The target is TusB, a sulfur relay protein from Oceanospirillaceae. A nanobody is modelled against a site made up of strands, neighbouring loops and a few helical residues.

Target sequence: MTLHVINKTPSNLPLYHRMLNGLSAGDGILLIEDAVYAGLSAHQALFEGLPIDIKLGALEADIQARGLTHRLSPTFTLVNDKAFVQLSCEHDKVVSWY

Starting nanobody: EVQLVESGGGLVQPGRSLTLSCAASGFTVELDAMGWYRQAPGKQRELVALIRGKGTSYADSVKGRFTISRDNAKNSIYLQMNSLRPEDTALYYCAKLKQIFSPRSSVIPDYWGQGTQVTVSS

Co-folded model of the target and the binder:
């Protein structure tokens, strides 16, 4: 299982498509920094075709810093910094999409 | 208030088809993970099918025979059950699931409907 971490806005579609094409069963996607905007309902089409076993999360600190707490799509789970550290340990590898 | 109301259960002969419906209120089914579970007498409740967005997942025992679908306009999900067998006899539950970030699962049941009985017998 791979944890995919991405930090670019959803306007960078080629980066998102490369990440999504690299997914395997049971992988997780964690949105950090400006990538948290991809977790808003306006961008749901980007993720709506993914298998259900793909985990979807957004870093809570980055969501809060941008005032997005009430706008996050229900398909994404808020992940605090402690949980991020734990997730990094629980996955076989972490891949950054910066 | 989240509510889930199942309907469409009944007595059917083996090999026949049945469609279950689940009308949801208090949330929008379009964005949430939803599922069907079933419980046969004396057994634990087991997953039958999941839907989230365009993605679906099925238990091995029903794959190819059952189809989960969603109608956003009616805020409902459905379970089309074809080629029914006696072992499909169970109380069928609609569930709203919450997203989790876990190595073993991406979702866990959060709210349940009352269930609708499906009985497959000659």
């Amino acid at each position: 299982m791979t944890l995919h971490v991405i930090n670019k806005t959803p306007s960078n579609l080629p980066l998102y498509h490369r990440m999504l094409n690299g997914l395997s069963a049971g992988d997780g996607i964690l949105l950090i920094e400006d990538a948290v905007y991809a977790g808003l309902s306006a961008h749901q089409a980007l993720f709506e075709g993914l298998p259900i076993d793909i985990k979807l999360g957004a870093l809570e600190a980055d969501i809060q810093a941008r005032g997005l707490t009430h706008r996050l799509s229900p398909t994404f789970t808020l992940v605090n910094d402690k949980a991020f550290v734990q997730l990094s340990c629980e996955h076989d590898k972490v891949v950054s999409w910066y | 208030e989240v509510q889930l109301v199942e309907s469409g259960g009944g007595l059917v002969q083996p090999g026949r088809s049945l469609t279950l419906s689940c009308a949801a209120s208090g949330f929008t089914v379009e964005l949430d993970a939803m599922g069907w579970y079933r419980q046969a007498p004396g057994k634990q409740r087991e997953l039958v099918a999941l839907i989230r967005g365009k993605g679906t997942s099925y238990a091995d025992s029903v794959k190819g025979r059952f189809t989960i679908s969603r109608d956003n306009a009616k805020n409902s999900i459905y379970l089309q059950m074809n080629s029914l067998r006696p072992e499909d006899t169970a109380l069928y539950y609609c569930a709203k699931l919450k997203q989790i970030f876990s190595p073993r699962s991406s979702v866990i049941p959060d709210y349940w409907g009352q269930g609708t009985q499906v009985t497959v017998s000659s």

All structures and binding effects described here come from computation, not measurement. Numbering runs sequentially along each chain and follows no antibody scheme. Every mutation is in the binder, and each design is compared with the incumbent, the best design so far.

## Design 1: position 101

This design has alanine in place of Phe101, a CDR3 residue that rests against target Leu3, Gly28, Ile29, Lys55, Leu56, Gly57, Val79 and Leu87. All told, the variant is predicted to bind more weakly, and the starting design stays the incumbent. The variant has no reliable placement on the target. A methyl group probably cannot fill the largely hydrophobic pocket that the ring occupies.

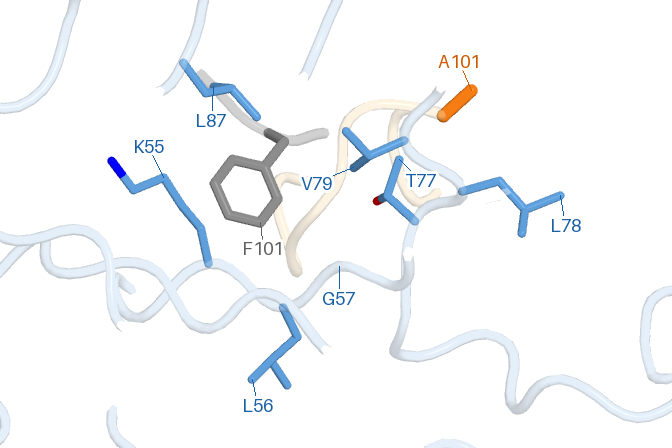
Alanine (orange) in place of Phe101 (gray), overlaid on the incumbent's pose, with target residues including Lys55, Val79 and Leu87 in blue. Only one of the repeated predictions is pictured each time, with dashes for its possible hydrogen bonds; the discussion ignores those that don't recur across predictions.

## Design 2: positions 52 and 99

The mutations are leucine in place of Arg52 (CDR2) and tyrosine in place of Gln99 (CDR3). Arg52 hydrogen-bonds to the target backbone at Pro51, Ile52 and Ile54, while the Gln99 backbone bonds to target Thr77. Both touch target Thr75. The predicted hold on the target is looser, and the pair is dropped. The new contacts are uncertain. Leucine cannot supply arginine's side-chain hydrogen bonds, but either mutation could be responsible.

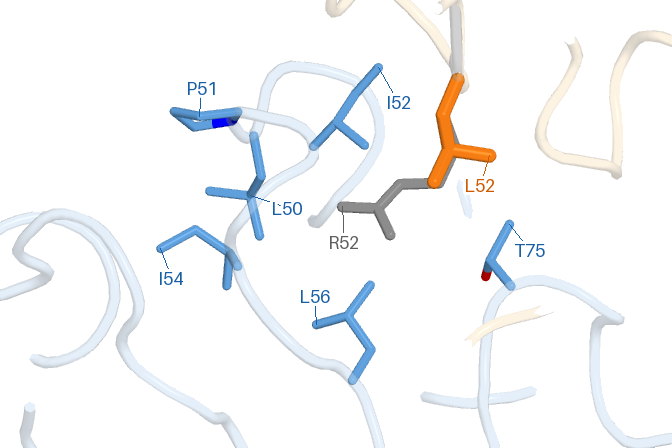
Leucine in place of Arg52, overlaid on the incumbent's pose beside target Pro51, Ile52 and Ile54.

## Design 3: positions 101 and 103

Glutamine in place of the pocket-filling Phe101 comes with methionine in place of Pro103, which touches target Glu90. For this variant, the modelled interface binds worse, so neither is kept. No dependable pose emerges. A polar amide likely suits the hydrophobic pocket poorly, though the methionine may also contribute.

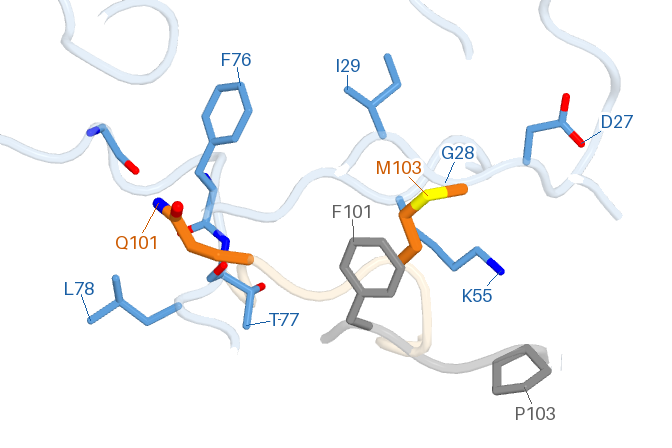
Glutamine in place of Phe101 and methionine in place of Pro103, overlaid on the incumbent's pose near target Gly28, Ile29 and Lys55.

## Design 4: position 100

Valine in place of Ile100 shortens a CDR3 side chain that only grazes target Lys55 and Thr77. After this mutation, the computed affinity is about the same, and the incumbent stands. Valine brushes the same residues, suggesting that the extra carbon adds little.

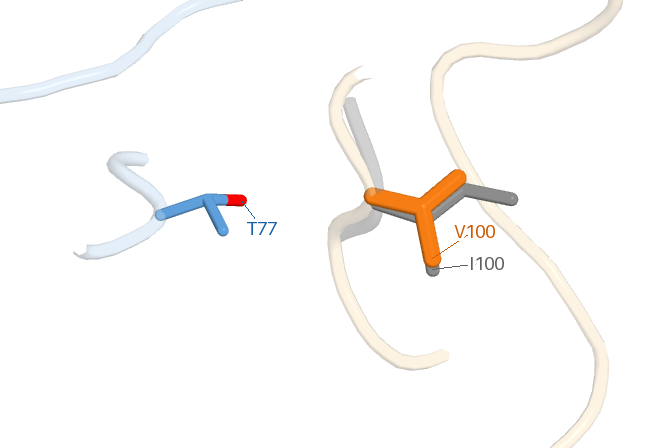
Valine in place of Ile100, beside target Thr77.

## Design 5: positions 52 and 101

This design puts glutamate in place of Arg52, which bonds to the target backbone, and tyrosine in place of Phe101 in the pocket. Overall, it is expected to bind more weakly and is set aside. Its binding geometry is unresolved. Glutamate cannot donate hydrogen bonds to backbone carbonyls, and tyrosine's hydroxyl may be costly to bury, but the two effects cannot be separated.

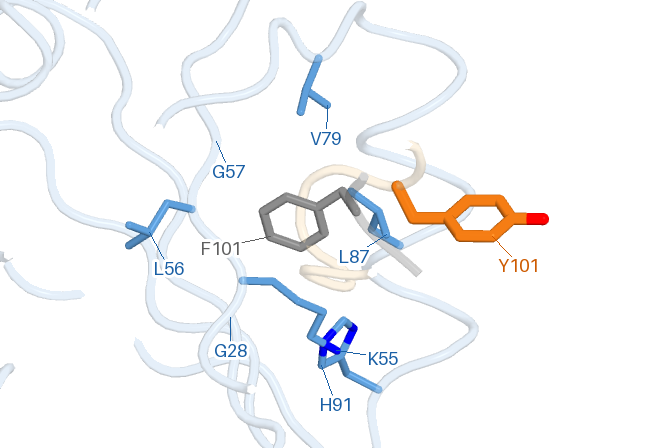
Tyrosine in place of Phe101, overlaid on the incumbent's pose among target Gly28, Val79 and Leu87.

## Design 6: position 106

Glycine in place of Ser106 alters a CDR3 residue that hydrogen-bonds to the backbone of target Ile52 and lies against target Asp53 and Lys55. The modelled grip loosens, and serine stays. The variant cannot be placed with confidence. Losing the hydroxyl, making the loop more flexible, or both could account for the decline.

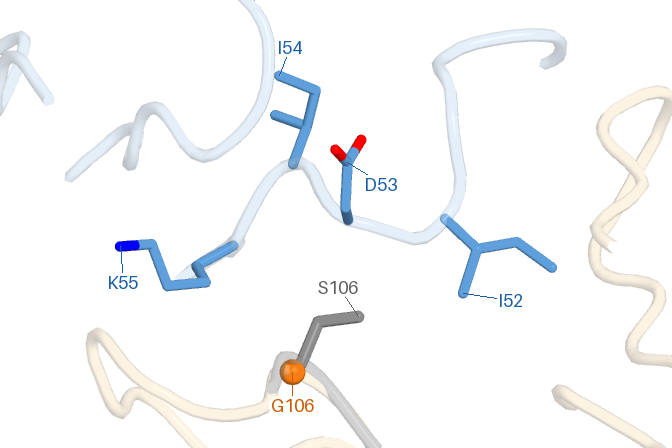
Glycine in place of Ser106, alongside target Ile52 through Lys55.

## Design 7: position 30

Arginine in place of Glu30 reverses the charge of a CDR1 residue in marginal contact with target Gln44. The interface is predicted to bind better, and this design becomes the incumbent. Arg30 has no persistent target contact, so contacts do not explain the gain. One possibility is more favorable electrostatics near target Glu48.

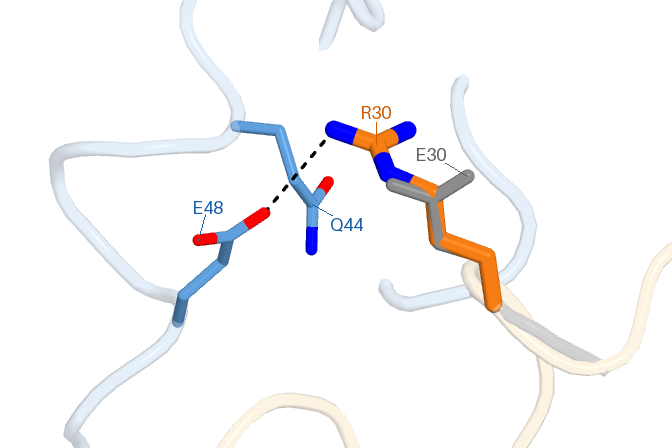
Arginine in place of Glu30, with target Gln44 and Glu48.

## Design 8: positions 52 and 101

Tryptophan in place of Arg52 accompanies isoleucine in place of Phe101. In the incumbent, the arginine bonds to the backbone of target Pro51 and Ile54, and the phenylalanine fills the pocket. After these mutations, the predicted affinity is much lower, and both are discarded. The pose is uncertain. Tryptophan probably cannot reproduce arginine's bonding pattern, and branched isoleucine may fit poorly where a flat ring sits.

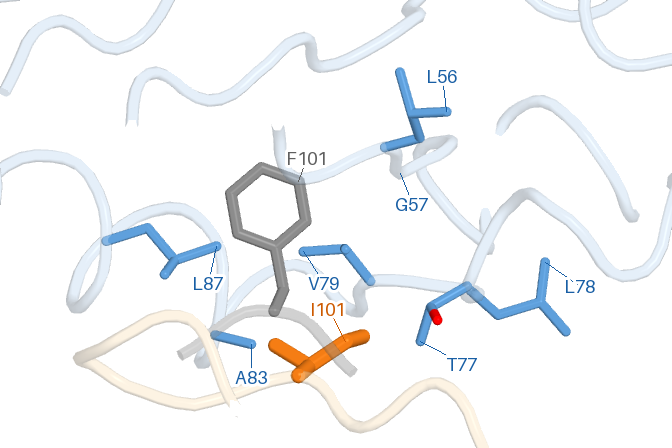
Isoleucine in place of Phe101, overlaid on the incumbent's pose near target Leu56, Val79 and Leu87.

## Design 9: position 99

The mutation is isoleucine in place of Gln99, which touches target Thr75 and Thr77 and bonds to the latter through its own backbone. All told, the variant is predicted to bind far more weakly, so glutamine remains. No trustworthy contacts are available. Isoleucine retains the backbone groups, but its branched, nonpolar side chain may disturb their alignment or suit this polar patch poorly.

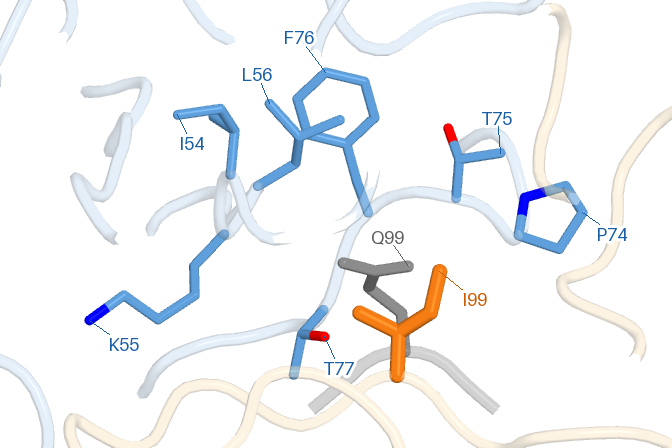
Isoleucine in place of Gln99, with target Lys55, Thr75 and Thr77.

## Design 10: position 57

Tryptophan in place of Ser57 enlarges a CDR2 residue that just reaches target Ile52. The expected effect is a looser hold, and the incumbent is unchanged. The binder's placement is unclear, but the indole ring may be too bulky for this edge of the interface.

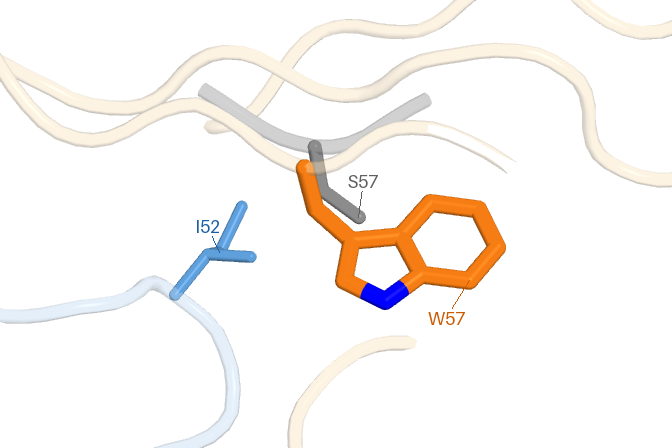
Tryptophan in place of Ser57, near target Ile52.

## Design 11: positions 101 and 103

Tyrosine in place of the pocket residue Phe101 is now paired with glutamate in place of Pro103, which contacts target Met1 and Glu90. For this variant, the computed interface binds much worse, and neither mutation is retained. There is no reliable pose. Beyond the possible cost of burying a hydroxyl, the new glutamate may repel target Glu90.

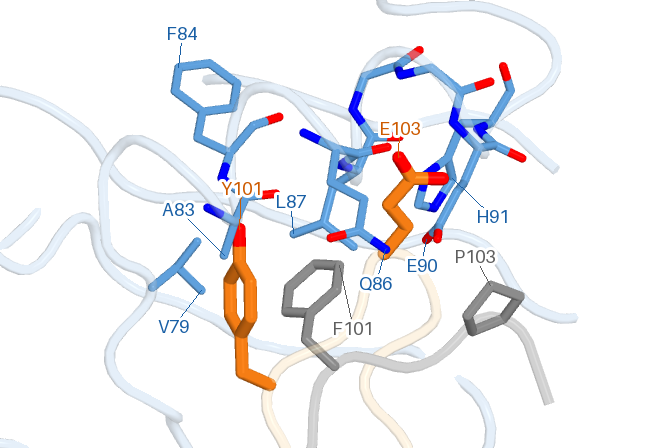
Tyrosine in place of Phe101 and glutamate in place of Pro103, overlaid on the incumbent's pose near target Val79, Leu87 and Glu90.

## Design 12: positions 31 and 51

This design has methionine in place of Leu31 (CDR1), which leans on target Gln44 and Pro74, and tryptophan in place of Ile51 (CDR2), which skims target Ile52. The modelled affinity is far lower, and the pair is dropped. The new contacts cannot be assigned. Tryptophan might distort CDR2, or flexible methionine might fit less snugly than leucine.

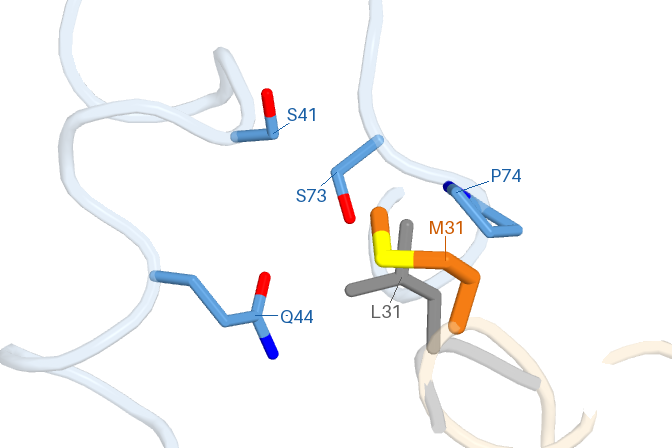
Methionine in place of Leu31, overlaid on the incumbent's pose beside target Gln44 and Pro74.

## Design 13: positions 33 and 54

The mutations are leucine in place of Ala33 (CDR1) and leucine in place of Lys54 (CDR2). Ala33 has no lasting target contact, whereas Lys54 lies against target Glu48 and shares a backbone-to-backbone hydrogen bond with it. Overall, the variant is predicted to bind far more strongly and becomes the incumbent.

Leu33 now reaches target Ile52, and Leu54 keeps the Glu48 interactions while adding target Gly49. Better nonpolar packing is a plausible cause, although neither leucine is tested alone. Elsewhere, the binder's Leu31 backbone bonds to target Thr75, Pro103 meets target His91 and Ser105 meets target Lys55. Binder Arg52 and Gln99 lose their packing against target Thr75, and Ser106 loses its hydrogen bond to target Ile52, which therefore seems dispensable here.

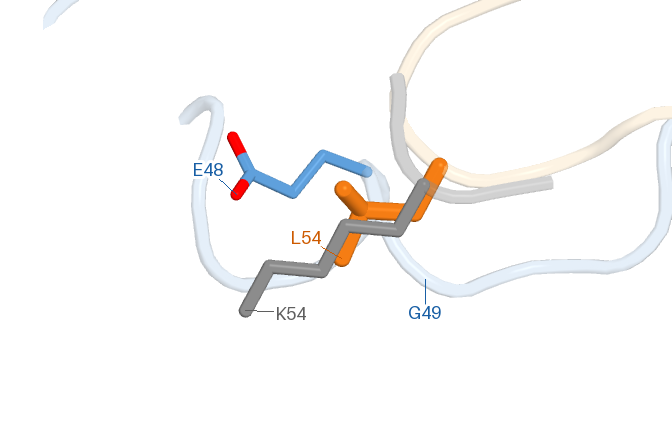
Leucine in place of Lys54, with target Glu48 and Gly49.

## Design 14: positions 53 and 104

Serine in place of Gly53 (CDR2) and tyrosine in place of Arg104 (CDR3) alter residues that lightly brush target Glu48 and Met1, respectively. The predicted hold is much looser, and both are rejected. The variant has no clear pose, and such faint contacts do not explain the loss. Glycine may permit a backbone shape needed by its neighbours, but the tyrosine could equally be responsible.

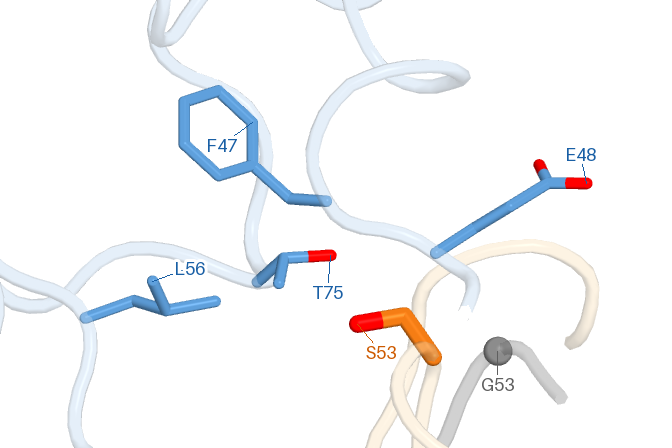
Serine in place of Gly53, overlaid on the incumbent's pose near target Phe47 and Glu48.

## Design 15: positions 30 and 52

Here the binder has threonine in place of Arg30, which grazes target Gln44 and Glu48, and glutamine in place of Arg52, which bonds to the backbone of target Pro51 and Ile54. The interface is computed to bind far worse, so both arginines stay. The geometry is again uncertain. Shorter, uncharged glutamine probably cannot bridge the same carbonyls, and losing the charge at position 30 may add to the cost.

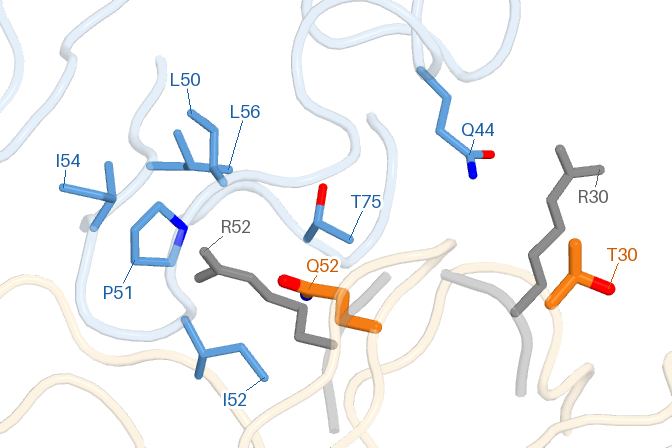
Glutamine in place of Arg52 and threonine in place of Arg30, with target Gln44, Pro51, Ile52 and Ile54.

## Design 16: positions 100 and 103

This design combines proline in place of Ile100 with tyrosine in place of Pro103. Ile100 now makes no consistent target contact, while Pro103 touches target Glu90 and His91 and bonds through its backbone to target Lys55. After these mutations, the predicted affinity is higher, and the design becomes the incumbent.

Tyr103 preserves those interactions and adds target Met1, while Pro100 still has no stable partner. Binder Arg52 regains its bond to the backbone of target Ile52, and Ser105 shifts from target Lys55 to Asp53, bonding to its backbone. The ring may cover more surface and the proline may help shape CDR3, but their shares are unknown.

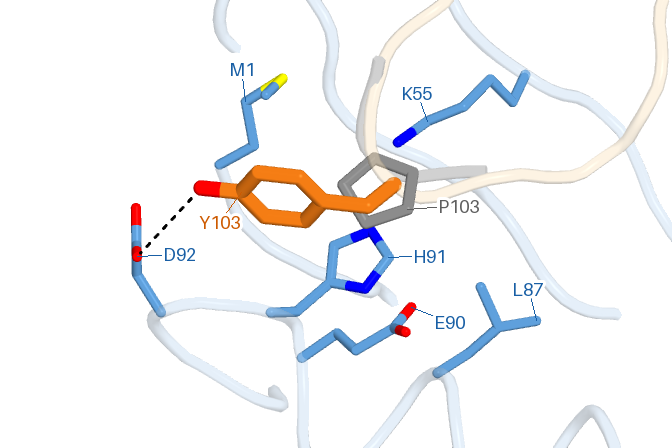
Tyrosine in place of Pro103, with target Met1, Lys55, Glu90 and His91.

## What the predictions favor

Design 16 is the best overall, carrying Arg30, Leu33, Leu54, Pro100 and Tyr103. It is predicted to bind far better than the starting nanobody, with moderate confidence in its modelled interface.

Its sequence: EVQLVESGGGLVQPGRSLTLSCAASGFTVRLDLMGWYRQAPGKQRELVALIRGLGTSYADSVKGRFTISRDNAKNSIYLQMNSLRPEDTALYYCAKLKQPFSYRSSVIPDYWGQGTQVTVSS

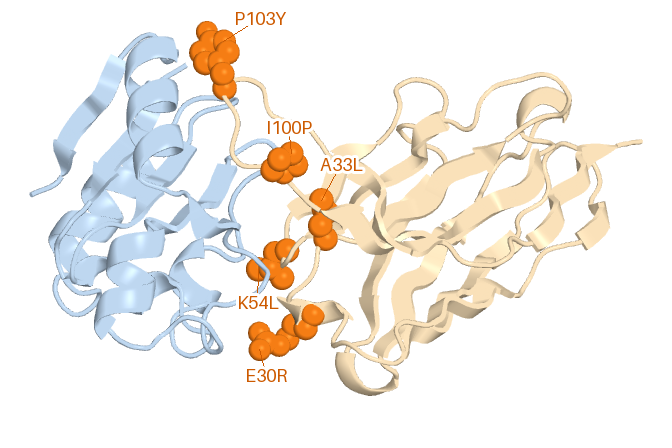
The whole final complex, with the target pale blue, the binder pale orange and side chains that differ from the start as orange spheres.

The predictions favor a binder anchored by Phe101 in the hydrophobic pocket, Arg52 against the target backbone from Pro51 to Ile54, and Gln99 beside target Thr77. Single mutations support Phe101 and Gln99, as well as serine over glycine at position 106. The case for Arg52 rests on its contacts and on paired mutations.

Around this core, they favor arginine over glutamate at binder position 30, leucines together at 33 and 54 against target Ile52, Glu48 and Gly49, and proline at 100 together with an aromatic tyrosine at 103. They disfavor a tiny side chain at 101, isoleucine at 99 and tryptophan at 57. Less certainly, because the mutations come in pairs, they argue against polar or branched residues at 101, an acidic residue facing target Glu90, and replacing binder Leu31, Ile51, Arg52, Gly53 or Arg104.